Shaping a Minibinder for a Bacterial cAMP-Binding Protein

How does a small helical protein cover a surface where oily and polar groups lie side by side? Burying hydrocarbon is generally favorable, but burying an amide or a charge costs energy unless a new partner replaces the lost water. Our target, a cAMP-binding protein from the Bacteroidota/Chlorobiota group, poses this problem near the end of its chain. All the structures and effects discussed here come from computation, and none from experiment.

The target sequence is: MSYIPPLFEKLNSISKLSKGSFEALNSCFEPKSFPKGSNLLVPGEIQKELYFIQKGVQMAFFENSQKLHVMAFTYPPDFCAIPDSFLLQKPSKYSLTCLSDSEVLALSHKDLQGLFLEYRDIETLFRKMTELILAGVLDRQLEMQSENMQERFRSFCARSPHLLQLAPQKYLASYLGIDPTNFSKLINSIKI

The starting binder is: SDELVEEAFQRLYSALERAKSGEEAAQRRALSTIVDFFLFIRDRKSPAASEALDRAIEAVKDADRAGDPSKTEYIRTLKMFLFLLREIRAGQ

Folding the sequences together gives this model.
Amino acid sequence: MSYIPPLFEKLNSISKLSKGSFEALNSCFEPKSFPKGSNLLVPGEIQKELYFIQKGVQMAFFENSQKLHVMAFTYPPDFCAIPDSFLLQKPSKYSLTCLSDSEVLALSHKDLQGLFLEYRDIETLFRKMTELILAGVLDRQLEMQSENMQERFRSFCARSPHLLQLAPQKYLASYLGIDPTNFSKLINSIKI
Amino acid sequence: SDELVEEAFQRLYSALERAKSGEEAAQRRALSTIVDFFLFIRDRKSPAASEALDRAIEAVKDADRAGDPSKTEYIRTLKMFLFLLREIRAGQ
Repeated sequence: MSYIPPLFEKLNSISKLSKGSFEALNSCFEPKSFPKGSNLLVPGEIQKELYFIQKGVQMAFFENSQKLHVMAFTYPPDFCAIPDSFLLQKPSKYSLTCLSDSEVLALSHKDLQGLFLEYRDIETLFRKMTELILAGVLDRQLEMQSENMQERFRSFCARSPHLLQLAPQKYLASYLGIDPTNFSKLINSIKI
Repeated sequence: SDELVEEAFQRLYSALERAKSGEEAAQRRALSTIVDFFLFIRDRKSPAASEALDRAIEAVKDADRAGDPSKTEYIRTLKMFLFLLREIRAGQ
């Protein structure tokens, strides 16, 4: 069986591209490496590049004087961005940080805009990707508003088992909207 | 198919046994093998799969019992996986 690049698999799962469109899009992605702790974006910056993650875990978060609020994690084979900052070229309210050594393929917003002018199916792909992001945001909003702490933990463990061992537990607690003390109690209450 | 189930369990068991050394890399590998096992087994509905789940649950319990309490992230992650494995076993 021939190797199928993870980028191709991800894009094709969202929307079908012609061979020429895929080749044009793929040629705009450039490999980059970031060590653990690297800031891919800090508040006030505009995200100029979209990242496709080949290795590592990243975290999107907002931090104020009181606490750190984790908004999302990304890991292979996923795209990594602060969506409004990249898509709308707006200053970000969020930080985007590498929790581990990361290897990515980077696509500039400028190159993507050029591709939209020439390739209708690339523009369709990114519209569909944006629709999926919106659906995910609505699902997360519903989960946070309608589920209690135990239900959110149960749903997360089933949905995202990779994150259980990829992300520090303090950030998992923040992501689930669970106080660290209550998160520790929840975990310790699991019978042996 | 039953042979693949046994092989999946043996990879999990072996990785958990190696993680008893306390080495961080071995512990990370053990946690990764638990994820692989979960993804492999969660949609299988056979007596072999149910038995492998029972054995995996016992292996994770043994790893938690044998673990160094100072490795708090590892021990807590084992407990979260124990919860997850029990959830899918209960649904079978």

The binder's fourth helix lies against the target's hydrophobic Phe153, Leu164, Ile187 and Ile190 and its polar Arg154, Gln165 and Gln169. The second helix meets target Pro161, His162 and Gln165, and the third reaches target Ile192. Each candidate is made from the best design so far, called the reference, and is compared with it.

What happens if binder Arg42 goes to Asp and Arg86 to Glu? Arg42, in helix 2, only grazes the target's Ala158, while Arg86, in helix 4, hydrogen bonds to the backbone of target Lys191. The pair is predicted to be strongly deleterious, and no reliable bound arrangement emerges. Glutamate cannot donate arginine's hydrogen bond, but either charge reversal could be responsible.

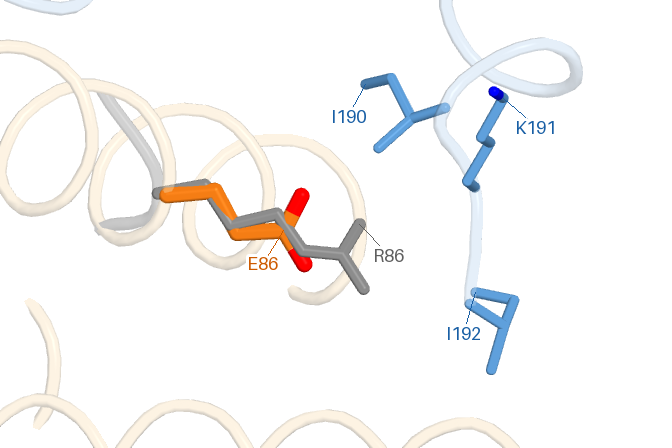
Arg86 to Glu is laid onto the earlier pose, with the old side chain gray, the new one orange, and target Ile190, Lys191 and Ile192 blue. Each close-up shows one of several predicted models, with close polar atoms joined by dashes; the text follows the consensus of the predictions, so the two can differ.

How do Phe81 to Ile and Phe83 to Ile fare together in the binder's fourth helix? The first ring rests on target Leu164 and Gln165, the second on Phe153, Arg154 and Ile190. This candidate ranks far worse and cannot be placed on the target with confidence. Isoleucine is hydrophobic too, so the reach or flat shape of at least one ring probably matters.

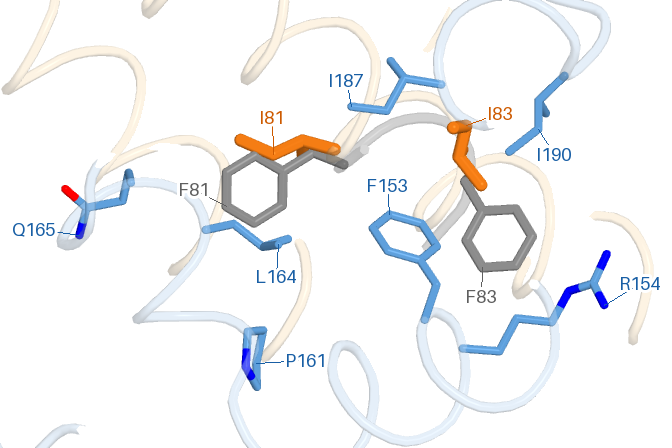
Phe81 to Ile and Phe83 to Ile appear with target residues including Phe153, Arg154, Leu164 and Gln165.

What about Arg76 to Gly, in the same helix? The arginine lies against target Gln169 and Ile187 and hydrogen bonds to Ser184. Predicted affinity increases, and this candidate becomes the reference. Glycine hardly reaches the target, binder Glu73 gains contact with target Pro168, and binder Thr77 loses its hydrogen bond to Gln169. These contacts do not readily explain the gain, though confining a long, charged side chain here may cost more than it returns.

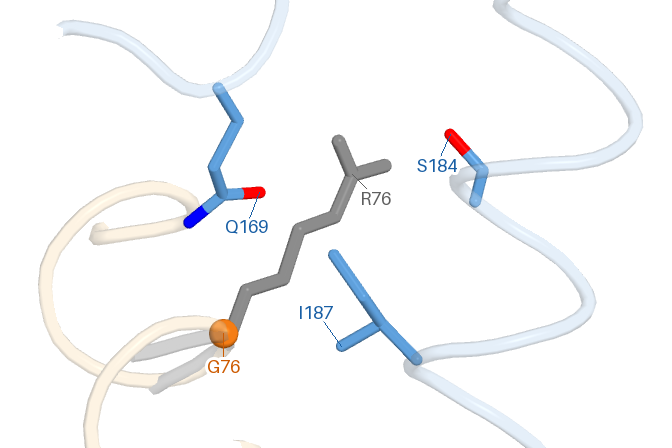
Arg76 to Gly is shown with target Gln169, Ser184 and Ile187.

Binder Ala63, in helix 3, has no consistent contact with the target, so what follows from Ala63 to Leu? The predicted effect is strongly negative, and the complex becomes uncertain. Perhaps the larger side chain disturbs the packing of the binder's own helices.

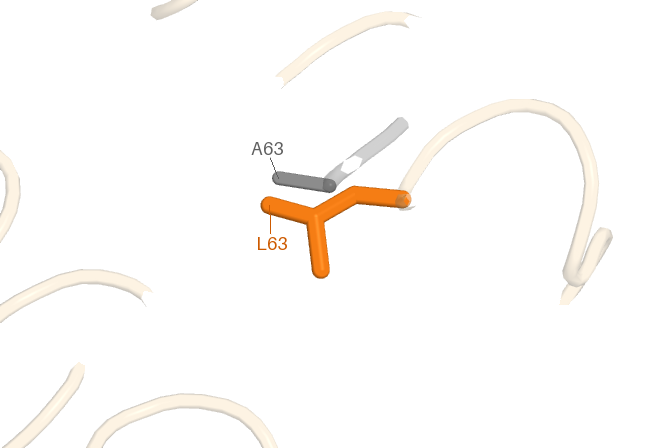
Ala63 to Leu is laid onto the earlier pose, with no target residue close enough to draw.

Its neighbor Asp64 touches the target's Ile192. What would you expect of Asp64 to Ile? The candidate ranks far better and takes over as the reference. The partner is still Ile192, but hydrocarbon now meets hydrocarbon, which likely spares the cost of pulling water off a carboxylate.

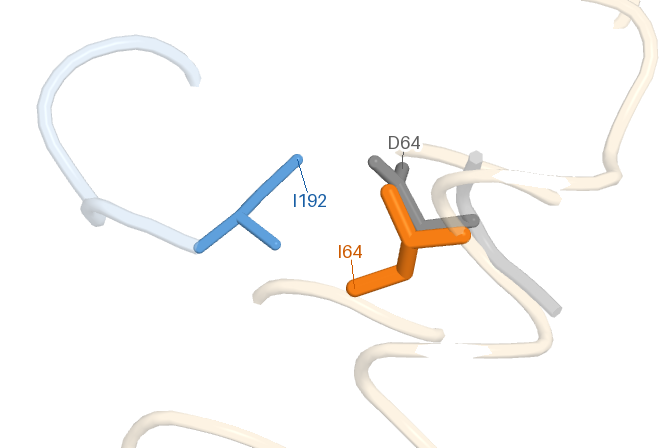
Asp64 to Ile is shown beside target Ile192.

Where does Arg86 to Ile lead, given that this binder arginine hydrogen bonds to the backbone of target Lys191? Predicted affinity decreases. Ile86 makes no lasting target contact and binder Val35 loses touch with Gln165, although binder Lys79 gains a hydrogen bond to target Asn188. Both replacements at position 86 are consistent with a need for a long hydrogen bond donor.

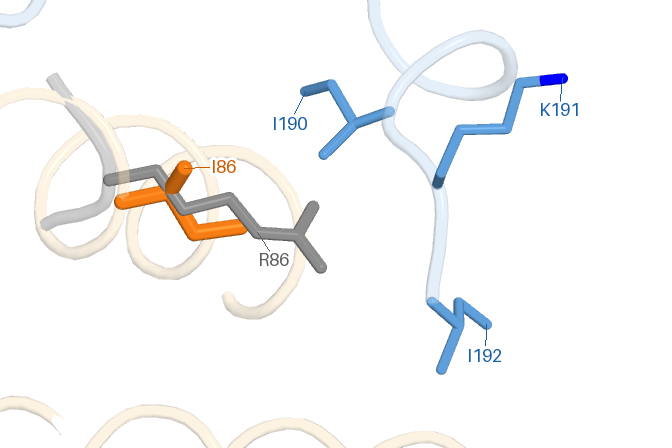
Arg86 to Ile appears with target Ile190, Lys191 and Ile192.

Suppose helix 4 carries both Lys79 to Ile and Met80 to Tyr. Lys79 lies along target Ile187 and Ile190, and Met80 sits among Phe153, Leu164, Gln169 and Ile187. Which way does the ranking go? It is far worse, with no dependable model of the complex. A rigid tyrosine may not fit where methionine can bend, but the two mutations cannot be judged separately here.

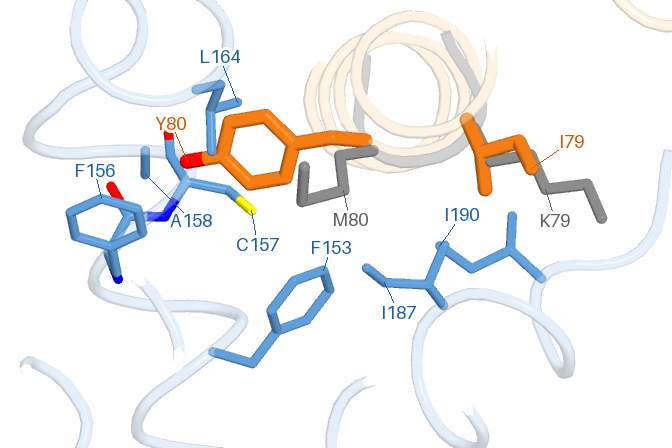
Lys79 to Ile and Met80 to Tyr are laid onto the earlier pose near target Phe153, Leu164, Ile187 and Ile190.

What does Leu39 to Val do in helix 2, where the leucine brushes target Pro161 and His162? It is predicted to be neutral, so the reference stays. Valine keeps a faint contact with His162, and binder Leu84 loses its contact with target Ala158. Such marginal touches seem to count for little.

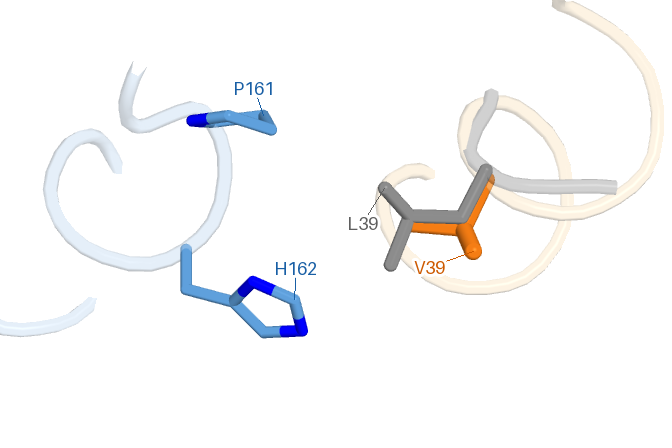
Leu39 to Val is shown with target Pro161 and His162.

And if Thr77 to Glu accompanies Lys79 to His in helix 4? Thr77 rests against target Gln165, and Lys79 against Ile187 and Ile190. The combination is predicted to be highly deleterious, leaving the binder's placement unresolved. A partly buried glutamate or the loss of the lysine could each account for that.

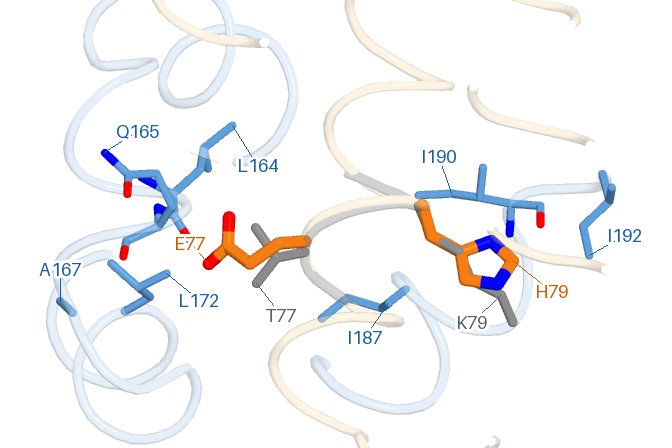
Thr77 to Glu and Lys79 to His are laid onto the earlier pose near target Leu164, Gln165, Ile187 and Ile190.

How does the binder respond to Val5 to Ile, a helix 1 position without regular target contact? The ranking is essentially unchanged, and the mutation is not kept. Isoleucine also stays clear of the target, and the fold presumably has room for its extra carbon.

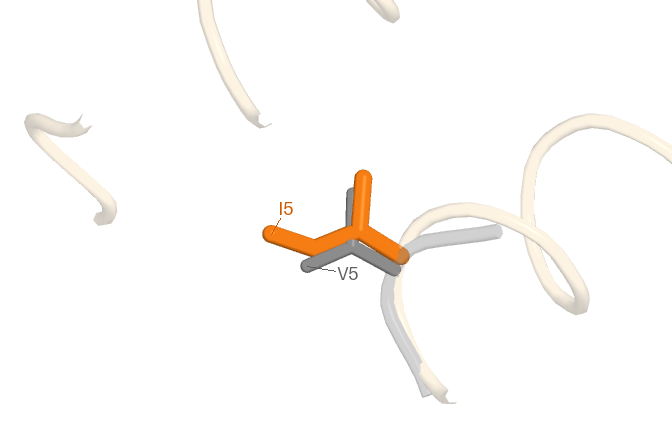
Val5 to Ile is shown with no target residue near enough to draw.

Binder Leu31, in helix 2, leans on the target's Gln165. What comes of Leu31 to Val? Predicted affinity decreases sharply. Valine still touches Gln165, but binder Thr77 and Phe81 no longer do, and binder Val35 loses target Pro161. The longer leucine may help hold both helices in position around that glutamine.

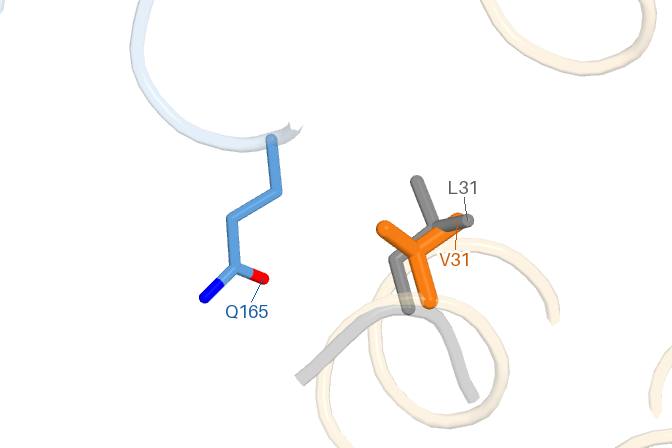
Leu31 to Val appears beside target Gln165.

What of Lys79 to Trp alone, where the binder meets target Ile187 and Ile190? The predicted effect is large and negative, and no trustworthy bound structure results. The ring might be too bulky, or the lysine's charge and flexibility might be needed.

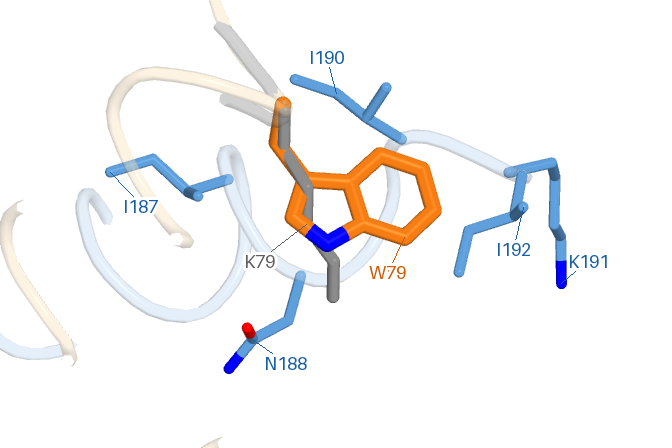
Lys79 to Trp is laid onto the earlier pose near target Ile187, Asn188, Ile190 and Ile192.

Now take Phe38 to Val with Gly67 to Ala. Binder Phe38, in helix 2, covers target Pro161, while Gly67 lies in a loop with no persistent target contact. How does the pair compare? It is predicted to be beneficial, and both mutations enter the reference. Val38 still meets Pro161, binder Arg42 gains a hydrogen bond to the backbone of target Ala158, and binder Leu84 loses contact with that alanine. A smaller residue may let helix 2 settle differently, or alanine may stiffen the loop, but neither can be given the credit alone.

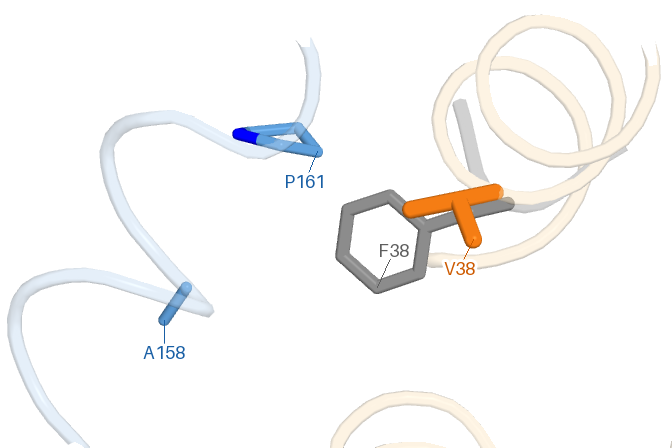
Phe38 to Val is shown with target Ala158 and Pro161.

What is the result of Arg28 to Gln with Glu87 to Asp? Binder Arg28, in helix 2, skims target Gln165, and Glu87, in helix 4, lies against target Arg154 in a salt bridge. The predicted effect is neutral, and the reference stands. Asp87 keeps the bridge, and binder Gln28 and Ser32 form hydrogen bonds to Gln165. Meanwhile, binder Val35 loses Pro161 and Gln165, and Thr77 loses Gln165, so the polar gains may simply offset lost packing.

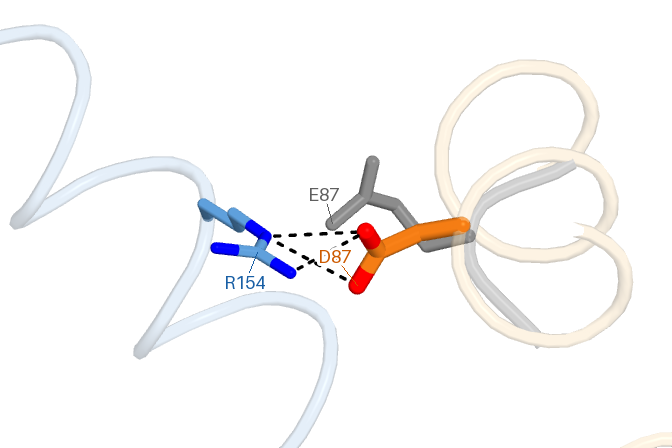
Glu87 to Asp appears with target Arg154.

How about Lys79 to Leu, again at the binder's contact with target Ile187 and Ile190? This candidate ranks far worse, with no convincing placement on the target. Leucine is much smaller than tryptophan, so bulk alone is an unlikely explanation. Every replacement tried here removes a flexible, unbranched chain with a charged tip, which can plausibly lie along the isoleucines while keeping its end in water.

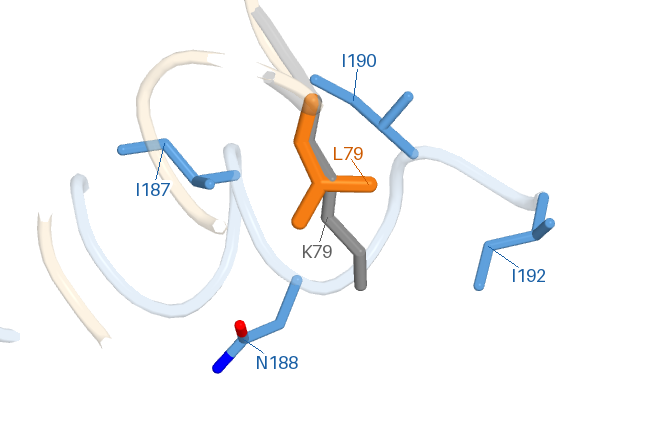
Lys79 to Leu is laid onto the earlier pose near target Ile187, Asn188, Ile190 and Ile192.

What do Val35 to Ala and Phe83 to Ser do together? Binder Val35 touches target Pro161, His162 and Gln165, and Phe83 touches Phe153, Arg154 and Ile190. There is a large decrease in predicted affinity. Ala35 loses Gln165, Ser83 retains only Ile190, and other contacts shift, including a new hydrogen bond from binder Asp36 to target His162. Losing the ring is a plausible cause, though the smaller residue at position 35 may contribute.

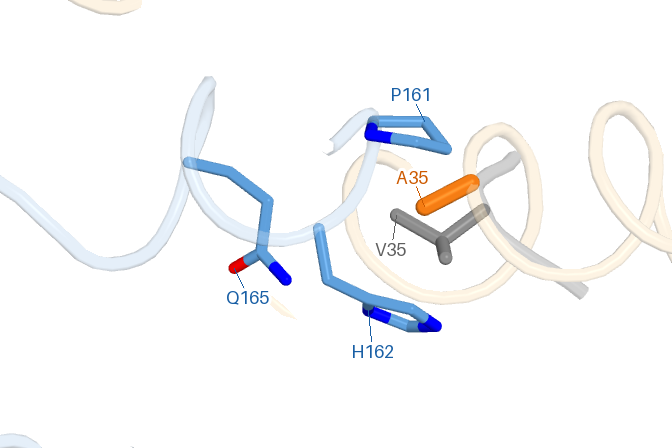
Val35 to Ala is shown with target Pro161, His162 and Gln165.

Where would you place Val35 to Thr with Leu84 to Met? Val35 has those same partners, and binder Leu84, in helix 4, rests on target Cys157. The candidate ranks worse. Thr35 loses Gln165, even as Met84 adds target Pro161 and binder Leu39 closes on Pro161 and His162. A hydroxyl may be unwelcome where valine has a methyl group, but the methionine could equally be the cause.

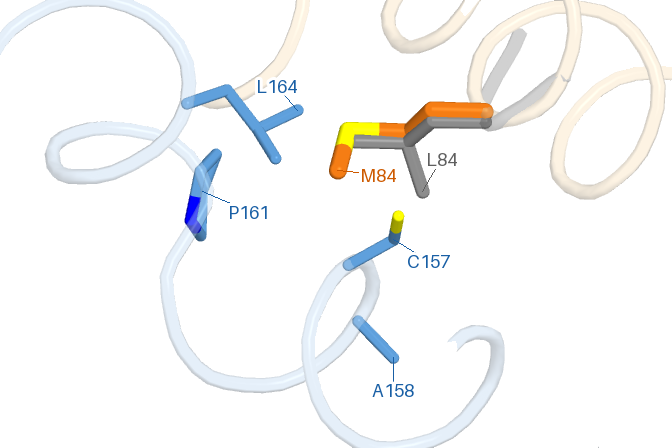
Leu84 to Met appears with target Cys157, Ala158, Pro161 and Leu164.

The best design overall carries Arg76 to Gly, Asp64 to Ile, Phe38 to Val and Gly67 to Ala. It ranks far better than the start, and its interface is predicted with confidence.

Its sequence is: SDELVEEAFQRLYSALERAKSGEEAAQRRALSTIVDFVLFIRDRKSPAASEALDRAIEAVKDAIRAADPSKTEYIGTLKMFLFLLREIRAGQ

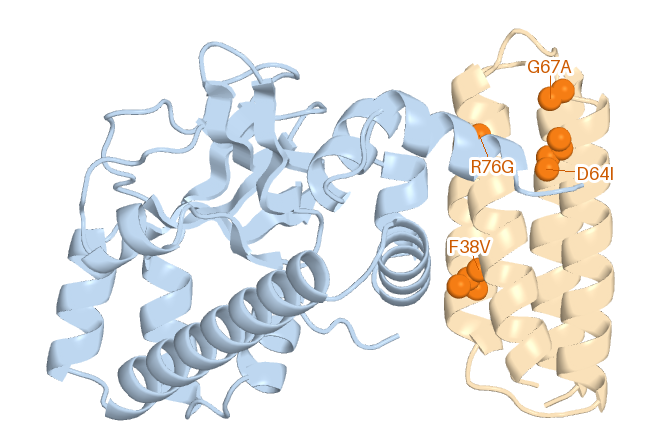
The whole final complex shows the target in pale blue and the binder in pale orange, with side chains that differ from the start as orange spheres.

So what does this target want from a binder? The predictions favor a hydrophobic center on helix 4, where Met80, Phe81, Phe83 and Leu84 cover target Phe153, Cys157, Leu164, Ile187 and Ile190, although these binder positions are only varied in paired mutations. Around that center they favor leucine at position 31 against target Gln165 and a hydrophobic side chain at 64 against target Ile192. They also prefer glycine to arginine at 76 and, on paired evidence, valines at 35 and 38 by target Pro161, with alanine at 67.

Among charged residues, the predictions favor lysine at 79, arginine at 86 to reach the target's backbone, and an acid at 87 facing target Arg154, where either length appears to serve. They disfavor trading Lys79 or Arg86 for hydrophobic residues, shortening Leu31, enlarging Ala63 to leucine, and combinations that strip away the central aromatic rings.